User: The target is a type II toxin-antitoxin system RelE/ParE family toxin from Rhizobiaceae.

Target sequence: MRPRQPVWSSAARTDLFDDYTFIAQDNPQAADRFVLDLYRKVESFATAGLTGIDRNQFGSGIRSLSYRDRIIFFTISDTELTVLRLVHGHQDISPDLFKTDET

Starting nanobody, numbered sequentially along the chain: QVQLQESGGGLVQAGGSLRLSCAASGRTSSIKLVGWFRQAPGKEREFVAAILFVINFTNYADSVKGRFTISRDNAKNTVYLQMNSLKPEDTAVYYCAAWAPDPNGRLIRYWGQGTQVTVSS

Structure prediction before any mutation:
Amino acid sequence: MRPRQPVWSSAARTDLFDDYTFIAQDNPQAADRFVLDLYRKVESFATAGLTGIDRNQFGSGIRSLSYRDRIIFFTISDTELTVLRLVHGHQDISPDLFKTDET
Amino acid sequence: QVQLQESGGGLVQAGGSLRLSCAASGRTSSIKLVGWFRQAPGKEREFVAAILFVINFTNYADSVKGRFTISRDNAKNTVYLQMNSLKPEDTAVYYCAAWAPDPNGRLIRYWGQGTQVTVSS
């Protein structure tokens, strides 16, 4: 297993901030817990050198892992795990979610 | 209750740098995130950068990414915006905002009064 450094794309950072503010409107403590636990999950996953589930149907090299009711989409290199998006796992995942020049 | 005071604005030539400060007072331990916004004359206030306190996570507007850096000094209850490679288009009043719970536990936003940044060509 090769340890990786987590890196968060602009889209993933925006997804995280949107999730935080949505939860925090009603429950700031729950919002803090959610983002802290999600961040720790990504960090431990990356440093453990784990690779997750192949999601090639959404683009070459796209992989995922699940955390609670979220799916975390990412790519990996030898040294980095790059988080691409955070998606609510109870909603249909559209190919449009990855319609960017990079996916 | 949170009060915010910006400082560090001024006049600077294009290519120059400034460091803005947002000093928080009051119930500062309840603050969850701080953001910087700016408003040029005749334009709407726009997002610049934000920092989420629970994990020290940062986010930036595309127009400032790579040039501006938001950071936090917990000991001083102060958030900074380091602005490098300034352009005339960065000329605006810069506001900091903090999000913290009100007495009912609902997240509300507090604004500072703003500090002028003027970048001459």

Reply: Every structure and outcome here reflects a computed view of the interface, not a laboratory measurement.

User: Quick question: is K32D, in CDR1, predicted to make the nanobody bind the toxin better?

Reply: No, it is predicted to bind far worse. The binder's Lys32 lies against the target's Tyr20 and forms a salt bridge with the target's Asp32, which happens to share its number. With aspartate there, no reliable bound arrangement emerges. The likely reason is that two negative charges now face each other where opposite charges had paired. The starting design remains the current lead.

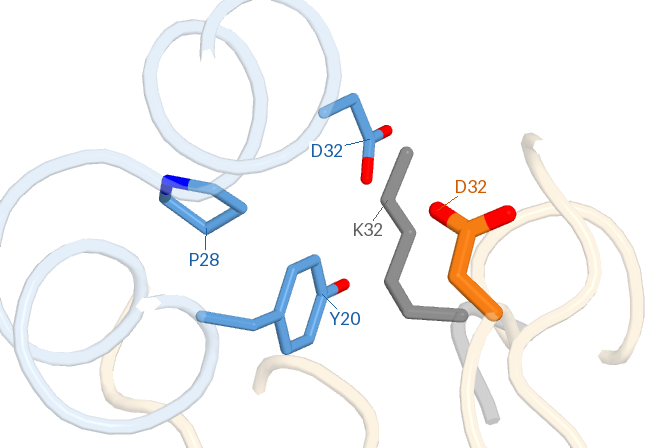
K32D, with the old side chain in gray, the new one in orange, and the target's Tyr20, Pro28 and Asp32 in blue. Throughout, dashed lines are the polar contacts of just the one model drawn; a bond that most other predictions lack is treated as absent in the text.

User: True or false: F57Y + G105K, in CDR2 and CDR3, makes the nanobody a weaker predicted binder.

Reply: True, it is predicted to be much weaker. The binder's Phe57 sits among the target's Trp8, Arg13, Leu16 and Tyr39. Tyr57 keeps those neighbors and adds a hydrogen bond to Trp8, while Lys105, like the glycine before it, only grazes the target. The binder's Ile55 loses the target's Leu36. A hydroxyl may be awkward in this largely nonpolar site, but the two substitutions cannot be judged separately.

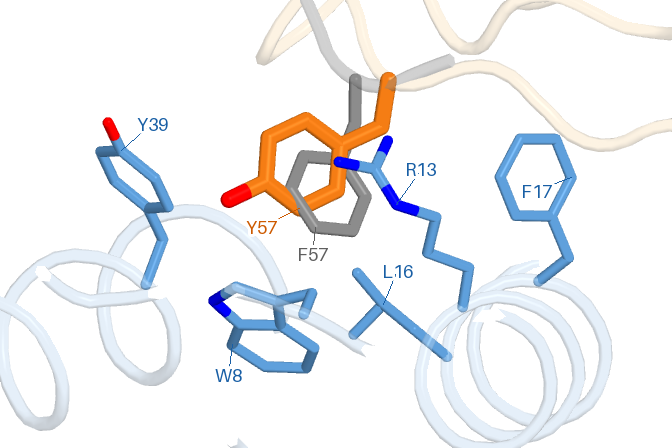
F57Y beside the target's Trp8, Arg13, Leu16, Phe17 and Tyr39.

User: Does V54I, in CDR2, give stronger predicted binding than the current lead?

Reply: No, predicted binding about matches it. The binder's Val54 rests on the target's Asp32 and Val35, and isoleucine keeps only Asp32. Meanwhile the binder's Leu52 picks up Val35, and its Asn59 reaches the target's Arg13. The extra carbon seems to redistribute contacts without adding much, so valine stays.

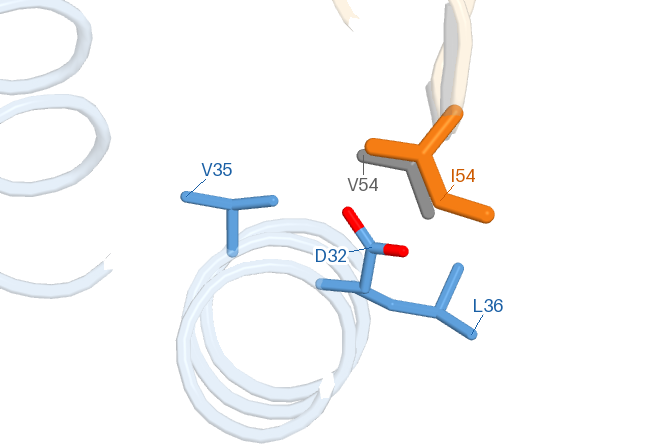
V54I near the target's Asp32, Val35 and Leu36.

User: Is K32R + L107F, in CDR1 and CDR3, expected to improve binding?

Reply: Yes, predicted binding goes up. The binder's Arg32 preserves the salt bridge to the target's Asp32 and the contact with Tyr20. Where Leu107 reached only the target's Ala24, Phe107 spreads over Tyr20, Ala24 and Pro28. The binder's Phe57 also gains the target's Phe17, though Val54 loses Val35. Broader nonpolar coverage with the charge pair intact is a plausible explanation, but neither substitution can take the credit alone. Both go into the current lead.

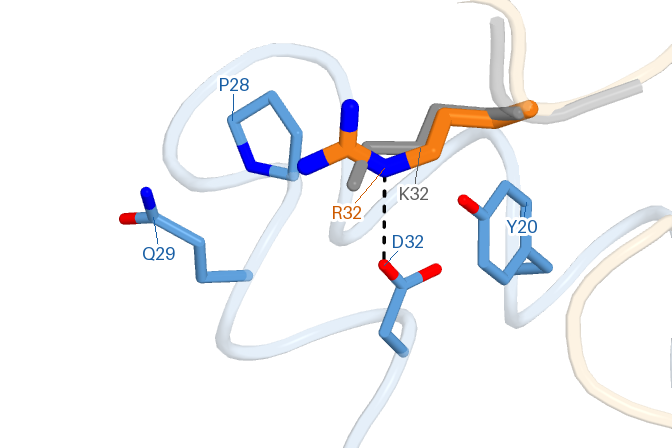
K32R with the target's Tyr20, Pro28, Gln29 and Asp32.

User: True or false: T58I + F107Y, in CDR2 and CDR3, weakens predicted binding.

Reply: True, it is modelled as weaker. Ile58 keeps the hydrogen bond that Thr58 makes to the target's Arg13, since that bond uses the binder's backbone. Tyr107 holds on to the target's Ala24 but leaves Tyr20 and Pro28 for Thr21 and Gln25, with a backbone-to-backbone hydrogen bond to the latter. The binder's Arg32 and Leu33 pick up Pro28 and Tyr20, respectively. The ring's move toward more polar neighbors may be a poor trade, or losing threonine's hydroxyl may matter. Neither substitution is kept.

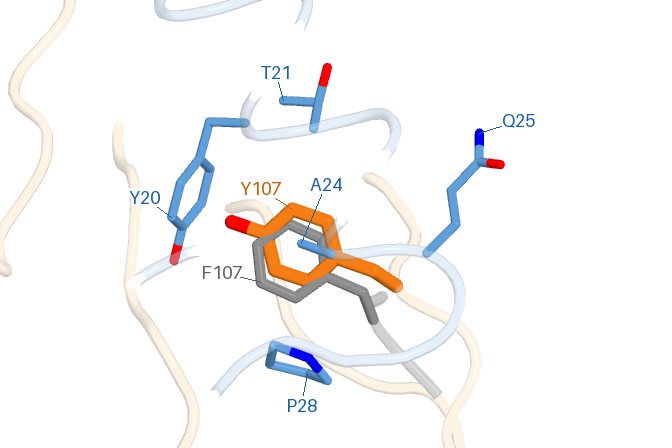
F107Y among the target's Tyr20, Thr21, Ala24, Gln25 and Pro28.

User: Does L52F, in CDR2, bring stronger computed binding than the current lead?

Reply: No, computed binding weakens sharply. The binder's Leu52 touches both Phe17 and Tyr20 of the target. Phenylalanine keeps Tyr20 but trades Phe17 for Val35, and the binder's Ala50, Phe57 and Asn59 all lose Phe17 too. New contacts, including one from the binder's Trp99 to Phe17, evidently do not compensate. The larger ring probably disturbs the close fit of CDR2 around that target residue.

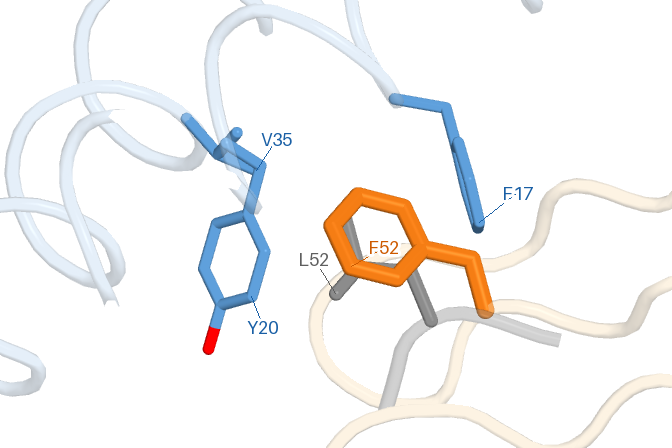
L52F with the target's Phe17, Tyr20 and Val35.

User: Quick question: should G105V + F107T, both in CDR3, make the modelled binding better?

Reply: No, it is predicted to bind worse. Thr107 makes no lasting contact, where phenylalanine covered the target's Tyr20, Ala24 and Pro28. Gly105 only brushed Pro28, whereas Val105 forms a backbone hydrogen bond to the target's Gln25. The binder's Arg106 also meets Gln25, and its Trp99 meets Ala24. These additions seem not to replace the aromatic ring, although valine could carry a cost of its own. The current lead stands.

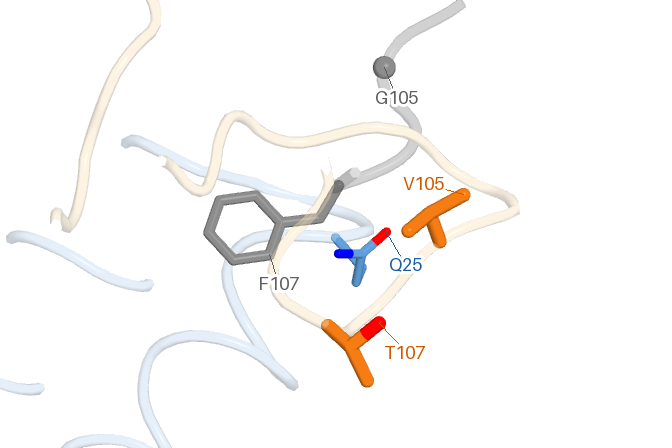
G105V + F107T near the target's Gln25, with the old binder superimposed on the new pose.

User: True or false: R32W + F57M, in CDR1 and CDR2, gives a weaker binder in the predictions.

Reply: True, the predicted drop is large. The binder's Trp32 lies across the target's Tyr20, Pro28, Gln29 and Asp32, but cannot form arginine's salt bridge. Met57 keeps the same target partners as phenylalanine. The binder's Val54 regains Val35, and its Phe107 exchanges Pro28 for Gln25. The missing charge pair is the most obvious suspect, though this variant alone cannot establish that.

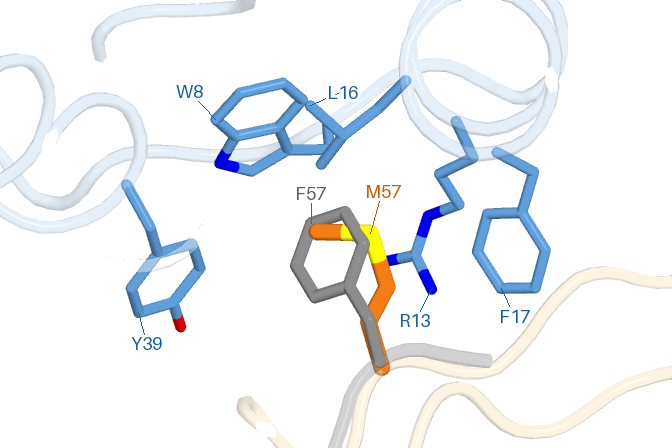
F57M among the target's Trp8, Arg13, Leu16, Phe17 and Tyr39.

User: Does R32H + L33A, both in CDR1, yield stronger predicted binding than the current lead?

Reply: No, predicted binding falls steeply. The binder's His32 touches the target's Pro28 and hydrogen-bonds to its Asp32, but the salt bridge and the Tyr20 contact are gone. Ala33 no longer reaches the target's Phe17 as leucine did, and the binder's Pro101 loses Pro28. Histidine is shorter than arginine and usually uncharged, so it is probably a poor stand-in, but the lost nonpolar contact could matter as well.

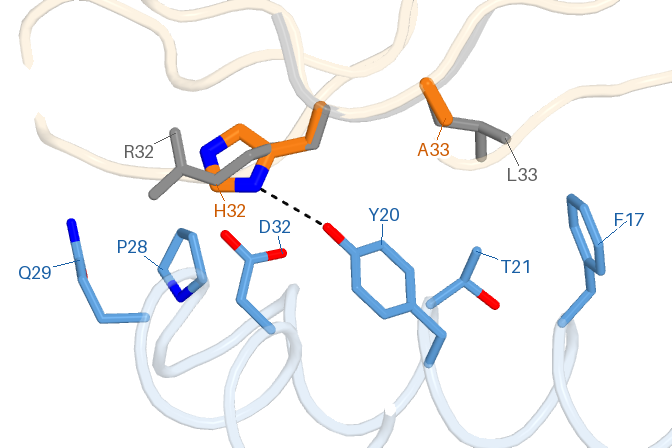
R32H + L33A with the target's Phe17, Tyr20, Thr21, Pro28, Gln29 and Asp32.

User: Is F57M by itself predicted to make the nanobody bind better?

Reply: Yes, predicted binding improves, and Met57 joins the current lead. It touches the target's Trp8, Arg13, Leu16, Phe17 and Tyr39, just as Phe57 did, so the contacts do not explain the gain. A flexible nonpolar chain may simply settle among them more easily than a rigid ring. This result also points to R32W as the damaging half of the earlier pair.

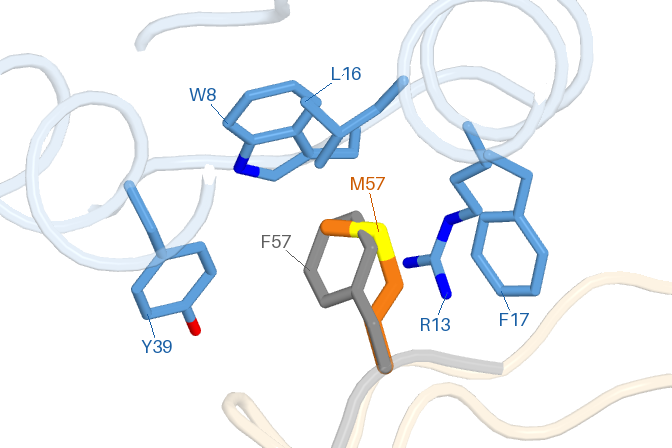
F57M surrounded by the target's Trp8, Arg13, Leu16, Phe17 and Tyr39.

User: True or false: L52A, in CDR2, lowers the expected binding strength.

Reply: True, it is expected to be far lower. Alanine keeps leucine's contact with the target's Phe17 but loses Tyr20. The binder's Leu33 now touches Tyr20 and its Val54 touches Leu36, yet a lone methyl group probably leaves the space by the two aromatic rings underfilled. Both enlarging and shrinking Leu52 have now fared badly.

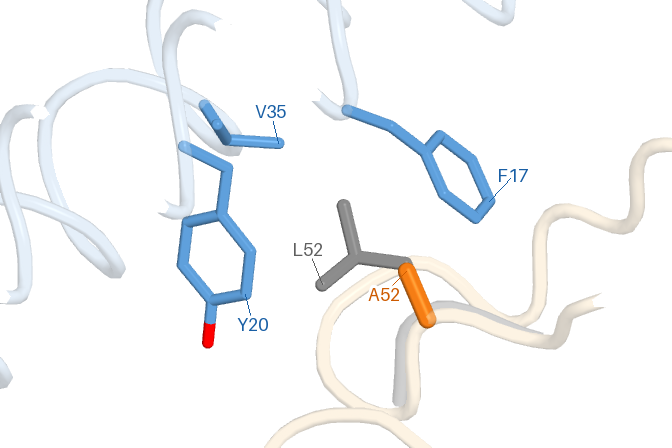
L52A beside the target's Phe17, Tyr20 and Val35.

User: Does P101L, in CDR3, produce stronger modelled binding than the current lead?

Reply: No, modelled binding is about the same. The binder's Pro101 only skims the target's Pro28 in the current lead, and leucine makes fuller contact with it. That added contact, apparently at the rim of the interface, brings no clear benefit, so proline stays.

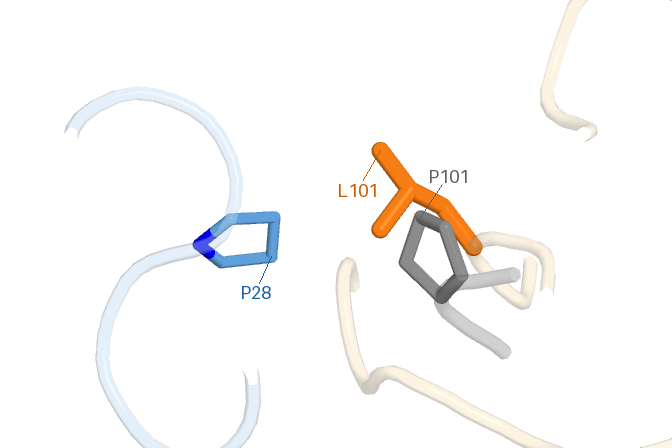
P101L next to the target's Pro28.

User: Quick question: is L52I + N59Y, both in CDR2, expected to bind better?

Reply: No, it is expected to bind much worse. Ile52 still touches the target's Phe17 and Tyr20. Tyr59 keeps asparagine's contacts with the target's Arg13 and Phe17 and its hydrogen bond to Thr14, while also leaning against Thr14. The binder's Arg32 and Leu33 gain some contact, but its Met57 loses Phe17. These shifts do little to explain so large a drop. Isoleucine's different branching or tyrosine's bulk could each strain the fit around Phe17.

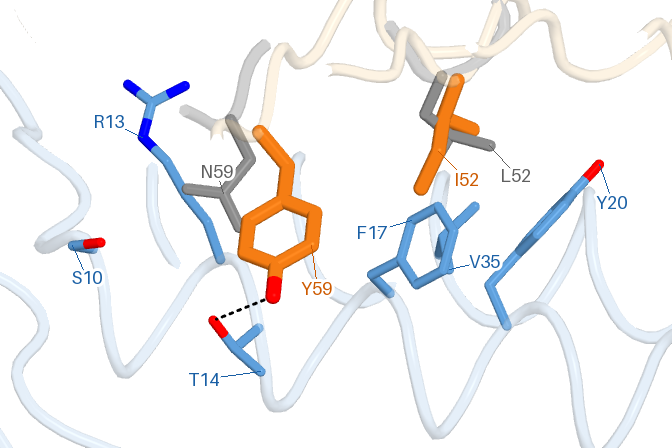
L52I + N59Y with the target's Ser10, Arg13, Thr14, Phe17, Tyr20 and Val35.

User: True or false: I51M + M57Q, both in CDR2, makes a weaker predicted binder.

Reply: True, predicted binding is far weaker. The binder's Ile51 hardly reaches the target's Phe17, and Met51 has no stable contact. Gln57 touches the target's Arg13 and hydrogen-bonds to its backbone, but gives up Trp8, Leu16, Phe17 and Tyr39. Small gains by the binder's Val54 and Phe107 do not rescue it. Glutamine is close to methionine in size, which suggests that this site needs nonpolar character, though I51M may contribute too.

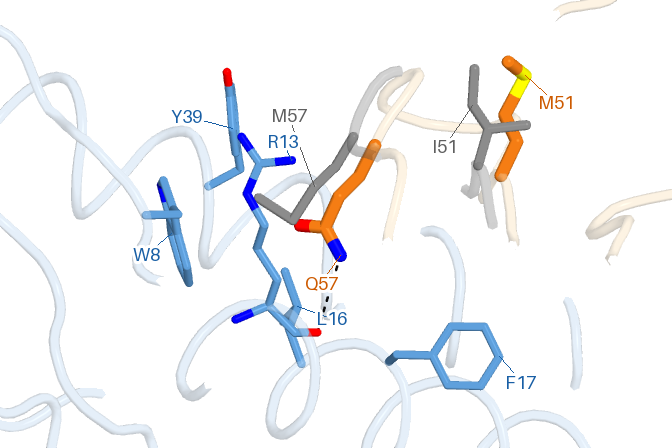
I51M + M57Q with the target's Trp8, Arg13, Leu16, Phe17 and Tyr39.

User: Does L52P, in CDR2, lead to stronger predicted binding than the current lead?

Reply: No, predicted binding weakens greatly. Proline holds neither of leucine's target partners, Phe17 and Tyr20, and the binder's Met57 also loses Phe17. The binder's Leu33 gains Tyr20 and its Phe107 gains Gln25, to little avail. Proline lacks leucine's reach and restricts the backbone, which may distort the loop.

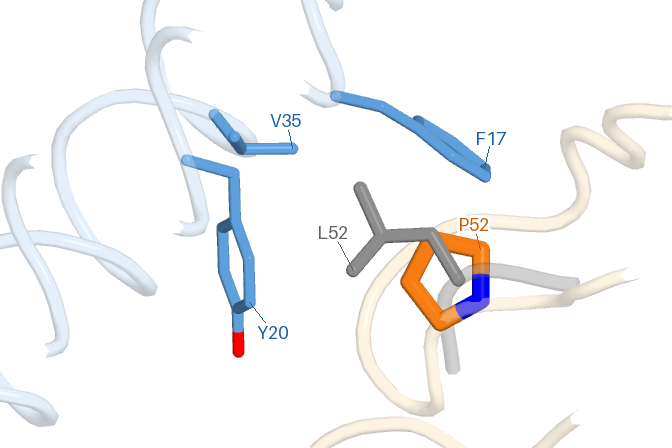
L52P near the target's Phe17, Tyr20 and Val35.

User: Is G105S, in CDR3, predicted to improve binding?

Reply: No, predicted binding stays about the same. Glycine and serine both make only glancing contact with the target's Pro28, so a small side chain here seems to have little to act on. Glycine is retained.

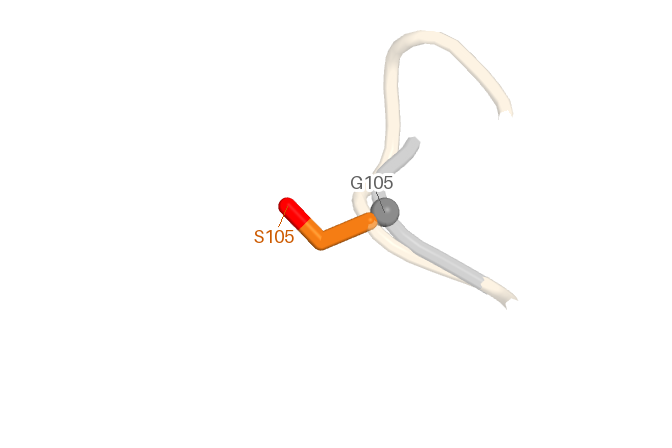
G105S, with no target residue close enough to be drawn.

User: Which design comes out best overall?

Reply: The nanobody carrying K32R + F57M + L107F, which has a confidently modelled interface and is predicted to bind better than the starting design.

Its sequence is: QVQLQESGGGLVQAGGSLRLSCAASGRTSSIRLVGWFRQAPGKEREFVAAILFVINMTNYADSVKGRFTISRDNAKNTVYLQMNSLKPEDTAVYYCAAWAPDPNGRFIRYWGQGTQVTVSS

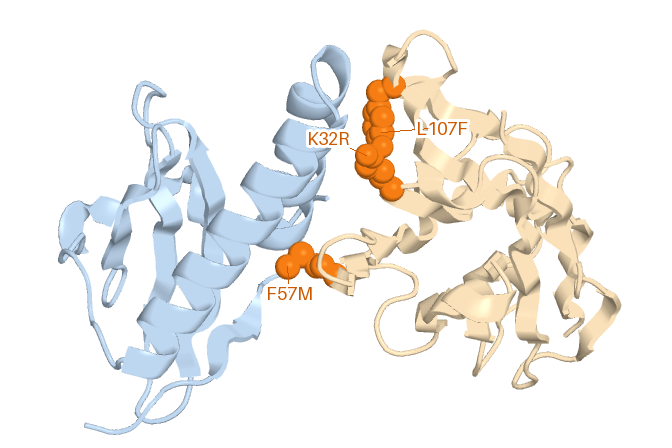
The final complex, with the target in pale blue, the binder in pale orange, and the side chains that differ from the start as orange spheres.

User: What does this target want from a binder?

Reply: The predictions favor close nonpolar packing on a mostly helical surface, together with a positive charge opposite the target's Asp32. Lysine or arginine at binder position 32 supplies that salt bridge, and every variant without it fares far worse.

CDR2 carries much of the interface. Leucine is favored at binder position 52, against the target's Phe17 and Tyr20, with the binder's Leu33 and Ala50 also touching Phe17. At binder position 57, methionine is preferred to phenylalanine among the target's Trp8, Arg13, Leu16, Phe17 and Tyr39. The binder's Val54 and Ile55 cover the target's Val35 and its neighbors, while its Thr58, Asn59 and framework Lys65 hydrogen-bond to the target's Arg13, Thr14 and Ser10, respectively. In CDR3, phenylalanine at 107 appears to suit the target's Ala24 and Pro28, although it is never changed on its own.

The predictions argue against removing or reversing the charge at binder position 32 and against changing the size or shape of Leu52. More tentatively, since these come in pairs with other substitutions, they disfavor polar groups at 57 and 107. The changes V54I, P101L and G105S make little predicted difference, and a new hydrogen bond or contact is not, in itself, a sign of a better design.